User: The patch this binder covers holds a single tryptophan, a broad aromatic surface on a helix. The target is a TIR domain-containing protein from Parcubacteria group, and the design is a three-helix minibinder of 72 residues.
Target: MLENIPLFSISVKNNYMWYFATPHTNVEVKINELDHNKLDRNEQLAKLLEEAGLEIFLPYRDADQSLSGKDLLEKELEVIRRSEGIIVALSNTRGVYLEAGYAKALDKRMIGLIVEETRELSDWGKAFFEYIAKDPQDLINYLA
Starting binder: MTAEEFLYKLVRKAFEEYKKTGDMESVVIMMYLEMKRFFKENGLPDEEKKEYLARAIEALIEMLEEEEEEEQ

A model of the two together, with the target as the first chain:
């Protein structure tokens, strides 16, 4: 009876949309080549969060992939502007840090999600985040 | 120095620092702190700071993408 959690889901989900900043490439394999294992992982993470009642915008899944360059960037930044906040999949990719900086500039809520082993954030980097969740359940519990 | 002149200076600095260090976390933190300091020291409105920092990050992304295209 998943719907016996609607009051909880309603309180977490009302007027919330979270931008899910995720890595798209694996520099270790090939420069600018998409890492399909990371893409699949990120999509499964988004589905887990959505099953818990969060509204998730996942750029690779939800942005118009026929857009390129500046038009795609402008669309993604526009989504961040109207979001409740950003969930950052912590990784060694430059793209997620650029989006996190943009969200921080706009005083958006920022939550980190540990998705892989990566170098430890600096004290300043840690201070950018309201919370750093160790896994999706920890994130769901925090937002509850 | 105008906010527009500072924006271009900050973007070039950020691009050079990233090429030197490969550390985007540090670069983004630096951009945030320097823009905040510039606006505070010059009595500029916080709402405009948000727009200028957002523009700076967008410009950095464009420079990085242009560099990748030239290398291919």
């Amino acid at each position: 009876m998943l719907e016996n959690i609607p009051l909880f889901s309603i309180s977490v989900k009302n007027n919330y949309m979270w931008y899910f900043a995720t890595p798209h490439t694996n520099v270790e394999v090939k420069i600018n080549e998409l890492d399909h294992n990371k893409l699949d992982r990120n999509e499964q993470l988004a589905k887990l969060l959505e099953e818990a009642g969060l509204e998730i915008f996942l750029p690779y899944r939800d942005a118009d992939q026929s857009l390129s360059g500046k038009d795609l960037l402008e669309k993604e930044l526009e989504v961040i502007r109207r979001s409740e906040g950003i969930i950052v999949a912590l990784s060694n990719t430059r793209g997620v840090y650029l989006e996190a900086g943009y969200a921080k500039a706009l005083d958006k809520r920022m939550i980190g999600l540990i998705v892989e082993e990566t170098r430890e954030l600096s004290d300043w980097g840690k201070a950018f985040f309201e919370y750093i969740a160790k896994d999706p359940q920890d994130l769901i519990n925090y937002l509850a | 120095m105008t906010a527009e002149e500072f924006l271009y200076k900050l973007v070039r600095k950020a691009f050079e620092e990233y090429k030197k260090t490969g550390d985007m976390e540090s670069v983004v933190i630096m951009m945030y702190l320097e823009m905040k300091r510039f606006f505070k020291e010059n009595g500029l409105p916080d709402e405009e700071k948000k727009e200028y920092l957002a523009r700076a990050i967008e410009a950095l992304i464009e420079m990085l993408e242009e560099e990748e295209e030239e290398e291919q």
What surrounds that tryptophan?

Reply: It is W124, and the binder's I29 and L33 rest against it. The target's F128 is close by, and a greasy stretch runs through L98, G101, Y102 and A105. Charged residues fringe the patch: K70, E74, R94 and D107. Binder helices 2 and 3 make most of the contacts. Every structure and verdict here is a model's computed view of the interface, not a lab measurement.

User: Start with D46Q, on helix 3. D46 has no steady contact with the target. Is this candidate worse at binding the target than the baseline?

Reply: No, it is predicted to be better, so Q46 joins the baseline. Q46 touches nothing steadily either. The substitution removes a negative charge, but the contacts don't explain the gain.

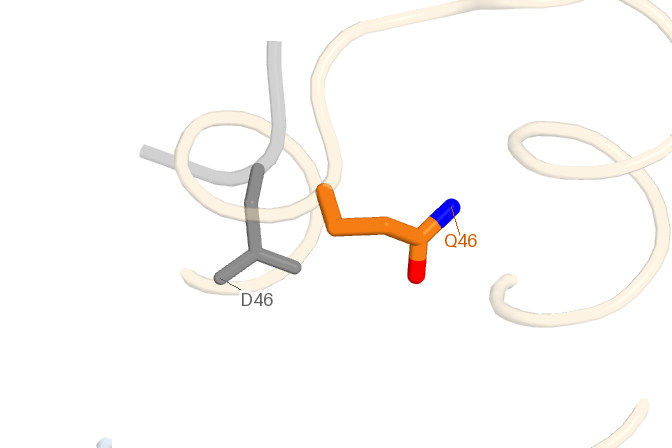
Close-up of D46Q, with the old side chain in gray and the new one in orange; no target residue, which would be blue, is close enough to be drawn. Only one of the repeated predictions is pictured each time, with dashes for its possible hydrogen bonds; the text counts only contacts that most of the models share.

User: Next, A54Y with L64I, both on helix 3. A54 sits against the target's Y102 and L106, and L64 against its R94 and L98. Should I prioritize this pair when choosing which binders to make?

Reply: No, deprioritize it; predicted binding falls a long way, and the baseline stays. The model no longer places the binder with confidence, so there are no new contacts to read. The pair also can't show which substitution does the harm.

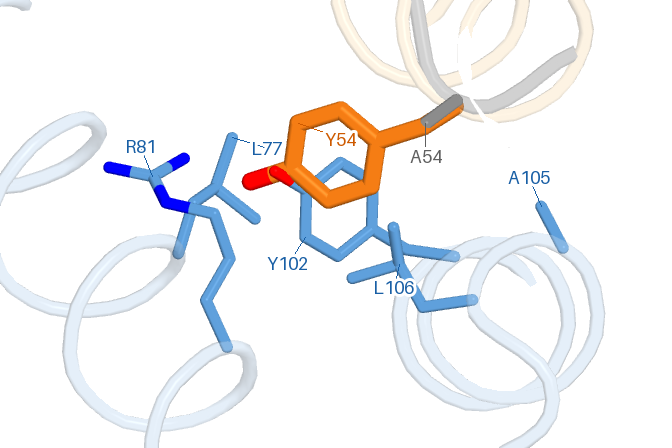
Close-up of A54Y, laid onto the earlier design's pose, with target residues L77, R81, Y102, A105 and L106.

User: I only have budget for variants that improve binding. Does I61D qualify? I61, on helix 3, nestles against the target's L73 and L98.

Reply: It doesn't; binding is predicted to go down, and I61 stays. D61 still lies against the same two leucines. The likely problem is a charged side chain set against greasy ones.

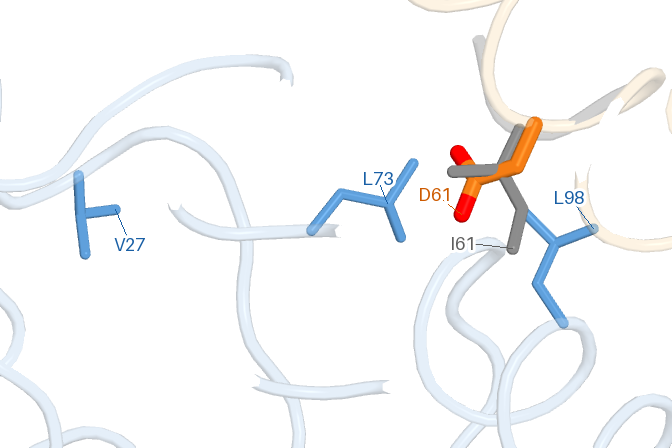
Close-up of I61D, with target residues V27, L73 and L98.

User: Y32F is a small change on helix 2: the ring stays and the hydroxyl goes. Y32 touches the target's K104 and F128. Does the substitution make this a weaker binder?

Reply: Yes, weaker by prediction, so Y32 stays. F32 keeps both contacts and adds G101 and A105, while L53 lets go of A105 and L64 of R94. More contact at position 32 doesn't help here, which suggests that the polar hydroxyl is worth keeping.

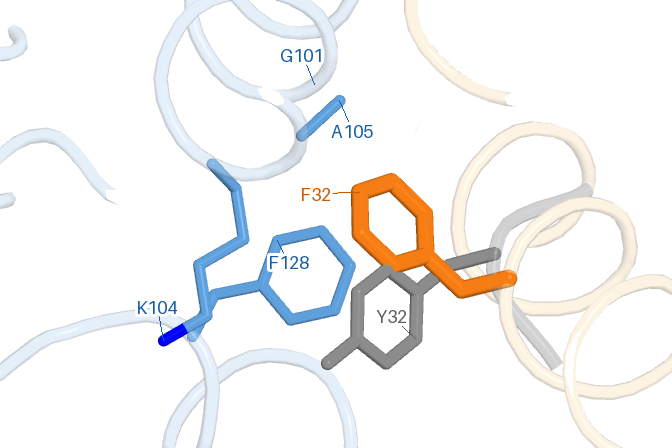
Close-up of Y32F, with target residues G101, K104, A105 and F128.

User: K50A removes a charge from helix 3, where K50 forms a salt bridge with the target's D107. Does it favour binding or disfavour it?

Reply: Neither, it seems; predicted binding is about the same, and the baseline keeps K50. A50 only grazes the target's A105 and L106. The lost salt bridge is probably worth little overall.

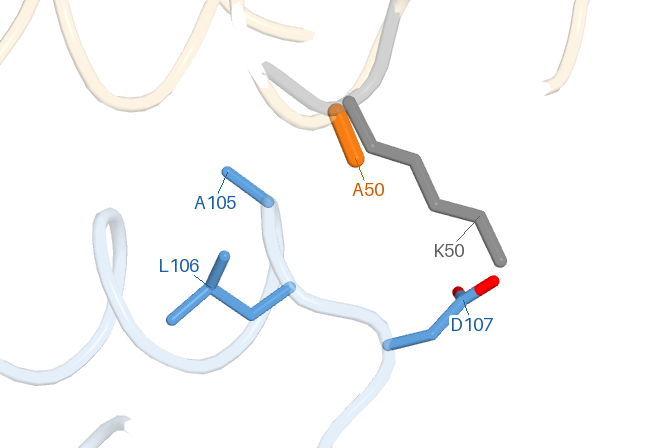
Close-up of K50A, with target residues A105, L106 and D107.

User: Now three together: S26R on helix 2, with E47R and A54Y on helix 3. S26 and E47 have no steady contact, while A54 sits against the target's Y102 and L106. Is this candidate worse than the baseline?

Reply: Yes, it is predicted to be much worse, and the baseline holds. The model finds no reliable placement for it. With three substitutions made at once, the cause stays open.

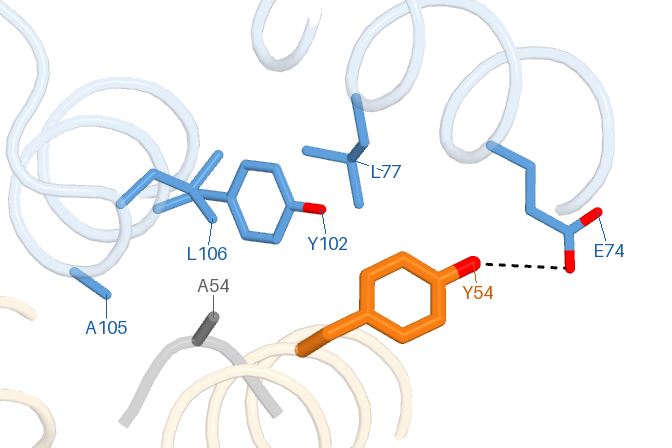
Close-up of A54Y, with target residues E74, L77, Y102, A105 and L106.

User: E65R reverses a charge on helix 3. E65 only brushes the target's V27 and L73. Should I prioritize it?

Reply: No, deprioritize it; predicted binding falls, and E65 stays. R65 lightly touches the target's N26, E28 and L73. Elsewhere, the binder's D23 and E25 both lose salt bridges with the target's R119. Those losses may account for the drop, though the contacts don't show why a change at 65 would cause them.

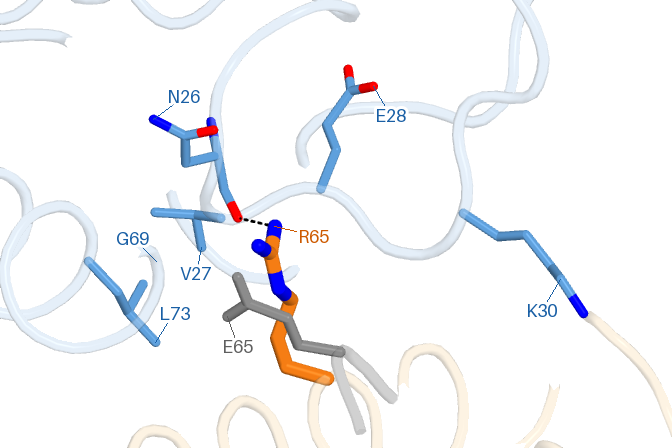
Close-up of E65R, with target residues N26, V27, E28, K30, G69 and L73.

User: Another triple: G22Q in the loop before helix 2, Y32E on helix 2 and L64I on helix 3. G22 touches nothing steadily, Y32 meets the target's K104 and F128, and L64 meets R94 and L98. Does it qualify for a budget reserved for improvements?

Reply: It doesn't; binding is predicted to drop sharply, and none of the three is kept. No trustworthy pose comes out. Y32E gives up an aromatic ring beside F128, which could well hurt, but the other two substitutions can't be ruled out.

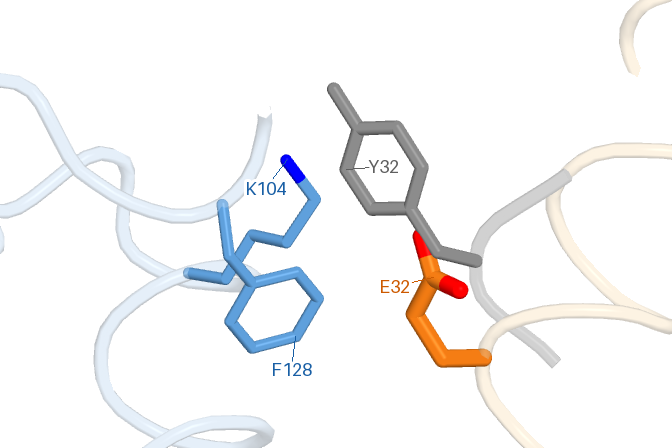
Close-up of Y32E, with target residues K104 and F128.

User: A54Y again, now with E65D, which keeps the charge but shortens the side chain. A54 contacts the target's Y102 and L106, and E65 lightly touches V27 and L73. Does the pair make a weaker binder?

Reply: Yes, much weaker by prediction, and the baseline is unchanged. The binder's placement is again uncertain. Nothing here separates the effect of one substitution from the other.

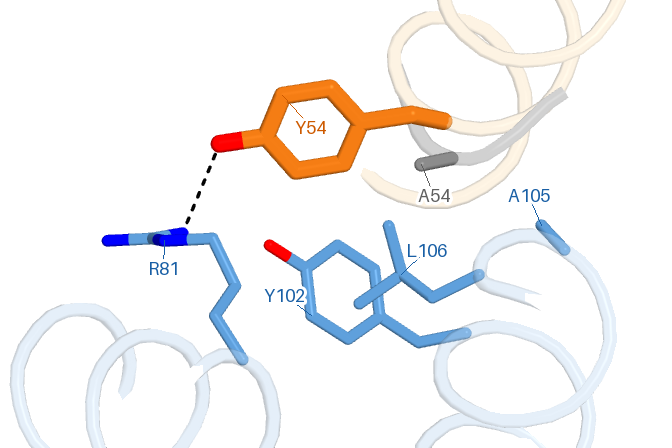
Close-up of A54Y, with target residues R81, Y102, A105 and L106.

User: Take V28S on helix 2 with E65Q and E68K on helix 3. V28 lightly touches the target's Y97, L98, G101 and F128, E65 grazes V27 and L73, and E68 forms a salt bridge with R94. Does this candidate favour binding or disfavour it?

Reply: It strongly disfavours it, according to the prediction, so all three old residues stay. The model can't settle on a pose. E68K swaps an attraction to R94 for a like charge, a plausible cost, but the blame can't be divided among the three.

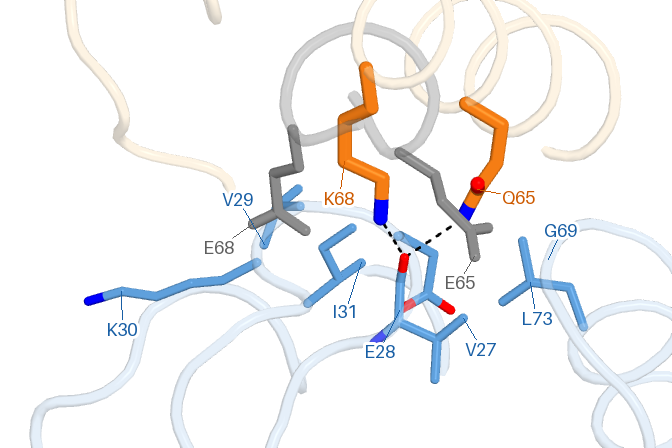
Close-up of E68K and E65Q, with target residues V27, E28, V29, K30, I31, G69 and L73.

User: Y32L on helix 2 removes both the ring and the hydroxyl. Y32 still rests against the target's K104 and F128. Is it worse than the baseline?

Reply: Yes, it is predicted to be much worse, and Y32 stays. The binding pose is no longer dependable. Leucine is greasy but not aromatic, so the ring itself probably matters beside F128.

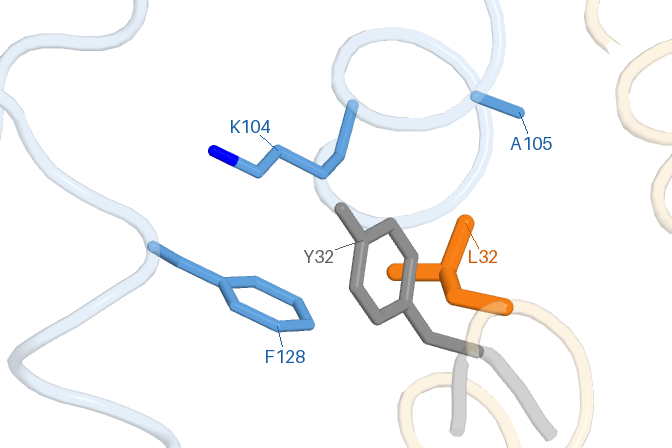
Close-up of Y32L, with target residues K104, A105 and F128.

User: On helix 2, S26R comes with I29L. S26 has no steady contact, and I29 leans on the target's W124 and F128. Should I prioritize the pair?

Reply: No, deprioritize it; predicted binding falls steeply, and the baseline stands. The model gives no firm placement. I29L swaps one greasy side chain for another of similar size, so the contacts leave this result unexplained.

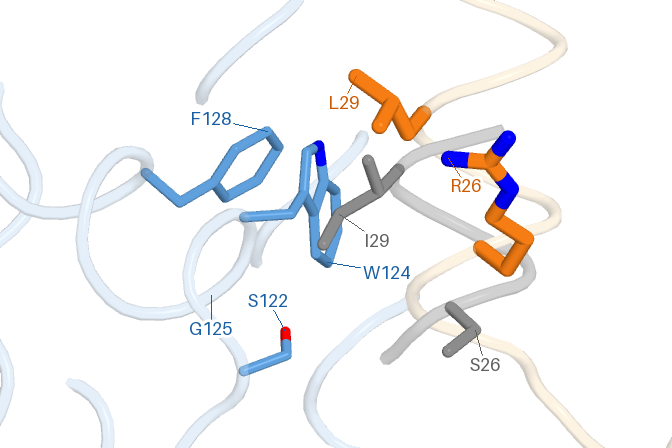
Close-up of I29L and S26R, with target residues S122, W124, G125 and F128.

User: A54M stands alone on helix 3, where A54 meets the target's Y102 and L106. Does it qualify as an improvement?

Reply: It doesn't; binding is predicted to go down by a wide margin, and A54 stays. The model loses confidence in where the binder sits. Methionine is much larger than alanine, but without a clear pose the reason can't be read.

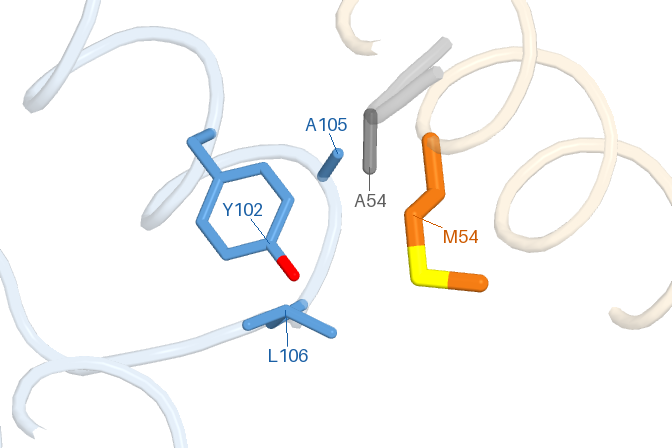
Close-up of A54M, with target residues Y102, A105 and L106.

User: Then M24T and S26R on helix 2, with E68D on helix 3. M24 lies against the target's R94, Y97 and L98, S26 is free of steady contact, and E68 forms a salt bridge with R94. Does the trio make a weaker binder?

Reply: No, a stronger one by prediction, and all three join the baseline. T24 keeps its neighbours and adds G95, while R26 and D68 hold nothing steadily. Y32's side chain now hydrogen-bonds to the target's backbone at G101 and A105. Those bonds may help, but the gain belongs to the trio, not to any one member.

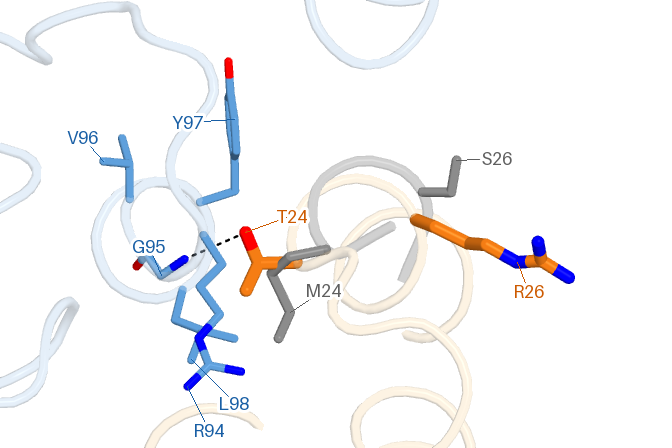
Close-up of M24T and S26R, with target residues R94, G95, V96, Y97 and L98.

User: On that new baseline, try A54Y with I61D, both on helix 3. A54 touches the target's Y102 and L106, and I61 touches V27, L73 and L98. Does the pair favour binding or disfavour it?

Reply: It disfavours it heavily, by prediction, and neither is carried forward. The pose becomes unreliable. The charge at 61 is a likely contributor, since D61 alone was also predicted to hurt, but the share owed to Y54 is unknown.

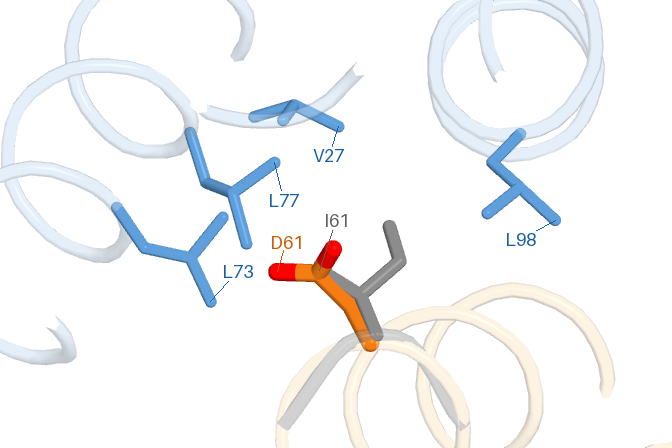
Close-up of I61D, laid onto the earlier design's pose, with target residues V27, L73, L77 and L98.

User: I61L and E62R are neighbours on helix 3. I61 touches the target's V27, L73 and L98, while E62 sits near E74, a like charge. Is this candidate worse than the baseline?

Reply: No, it is predicted to be much better, and both substitutions are kept. R62 forms a salt bridge with E74, though it also sits near R81, and L61 keeps L73 and L98. The binder's E58 gains a salt bridge with R81 and a hydrogen bond to Y102. Turning a repulsion into an attraction at 62 probably helps, but the two substitutions weren't separated.

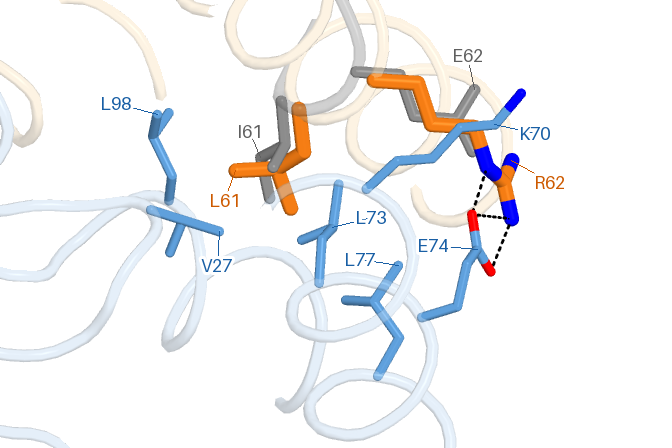
Close-up of I61L and E62R, with target residues V27, K70, L73, E74, L77 and L98.

User: With that baseline, what about A54Y by itself? A54 still sits against the target's Y102 and L106. Should I prioritize it?

Reply: No particular reason; predicted binding is about unchanged, so A54 stays. Y54 keeps both contacts and adds A105, but T24 loses its hydrogen bond to the target's backbone at Y97. The gains and losses may roughly cancel.

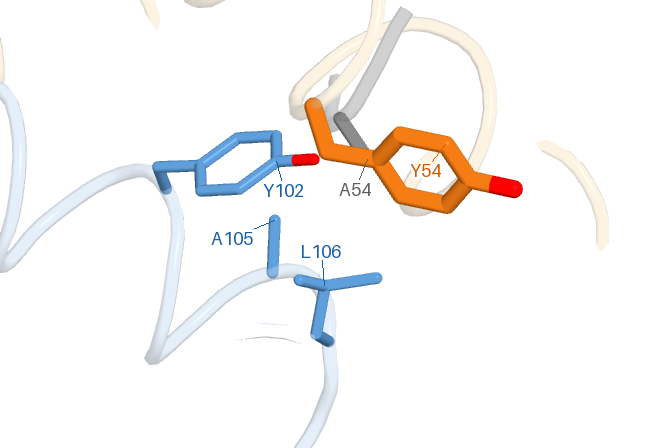
Close-up of A54Y, with target residues Y102, A105 and L106.

User: Consider T24M on helix 2 with E47R and D68E on helix 3. T24's side chain hydrogen-bonds to the target's backbone at Y97 and touches Y97 and L98. E47 is free of steady contact, and D68 rests on K30. Does this trio qualify?

Reply: It doesn't; binding is predicted to go down, and the baseline keeps T24, E47 and D68. M24 still touches Y97 and L98 but loses the hydrogen bond, which its side chain is poorly suited to make. E68 stays on K30, and R47 finds no steady partner. The lost bond is a reasonable suspect, not a proven cause.

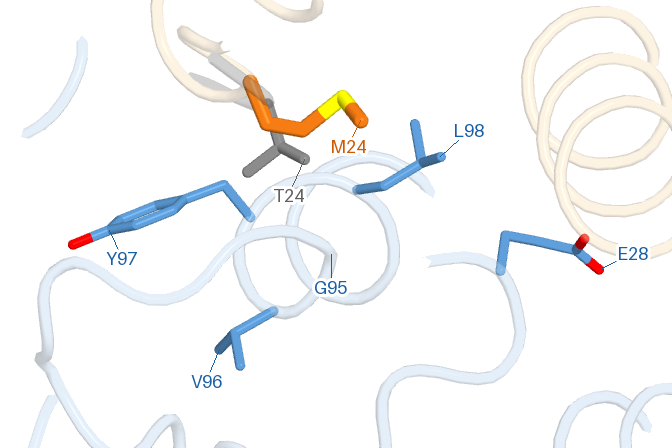
Close-up of T24M, with target residues E28, G95, V96, Y97 and L98.

User: L60K puts a charge on helix 3 where L60 meets the target's L98. Does it make this a weaker binder?

Reply: Yes, much weaker by prediction, and L60 stays. The model has no confidence in the resulting pose. A charged lysine is probably a poor replacement for a greasy side chain facing a leucine.

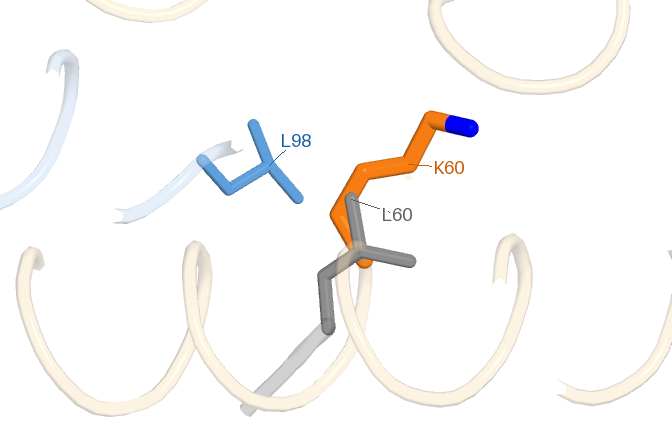
Close-up of L60K, with target residue L98.

User: So which candidate stands highest, and what does it carry?

Reply: The current baseline does, with D46Q, M24T, S26R, E68D, I61L and E62R. It is predicted to bind far better than the starting design.
Best design: MTAEEFLYKLVRKAFEEYKKTGDTERVVIMMYLEMKRFFKENGLPQEEKKEYLARAIEALLRMLEEEDEEEQ

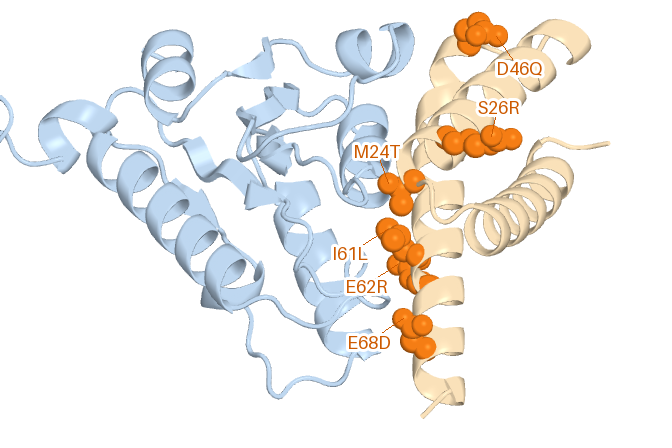
The whole complex, with the target in pale blue, the binder in pale orange, and side chains that differ from the start as orange spheres.

User: What does this target want from a binder?

Reply: The predictions favor a greasy core with well-placed polar groups around it. At 60 and 61, facing the target's L98 and L73, they favor uncharged, greasy side chains: K60 and D61 each lose ground alone. At 32, keep tyrosine. Losing the hydroxyl costs something, and losing the ring as well costs more.

Around that core, charge should complement the target. R62 faces E74 and E58 pairs with R81 in the best design, though R62 was only tested alongside L61. Keep E65, since reversing its charge hurts; in the best design it pairs with K30. K50 can pair with D107, but alanine there is predicted to do about as well.

Some positions stay less certain. T24 can hydrogen-bond to the backbone at Y97, and the predictions favor it over methionine, but only in groups of substitutions that also changed 68. At 54, alanine is the safe choice: methionine lost the pose, while tyrosine alone was neutral on the later baseline and did badly in every combination tried earlier. V28, I29 and I57 supply greasy contact too, but none was changed alone, so their individual worth is unknown.

Above all, avoid charge against the leucines, and don't judge a substitution by contact count alone: F32 touched more of the target and was still predicted to bind less well.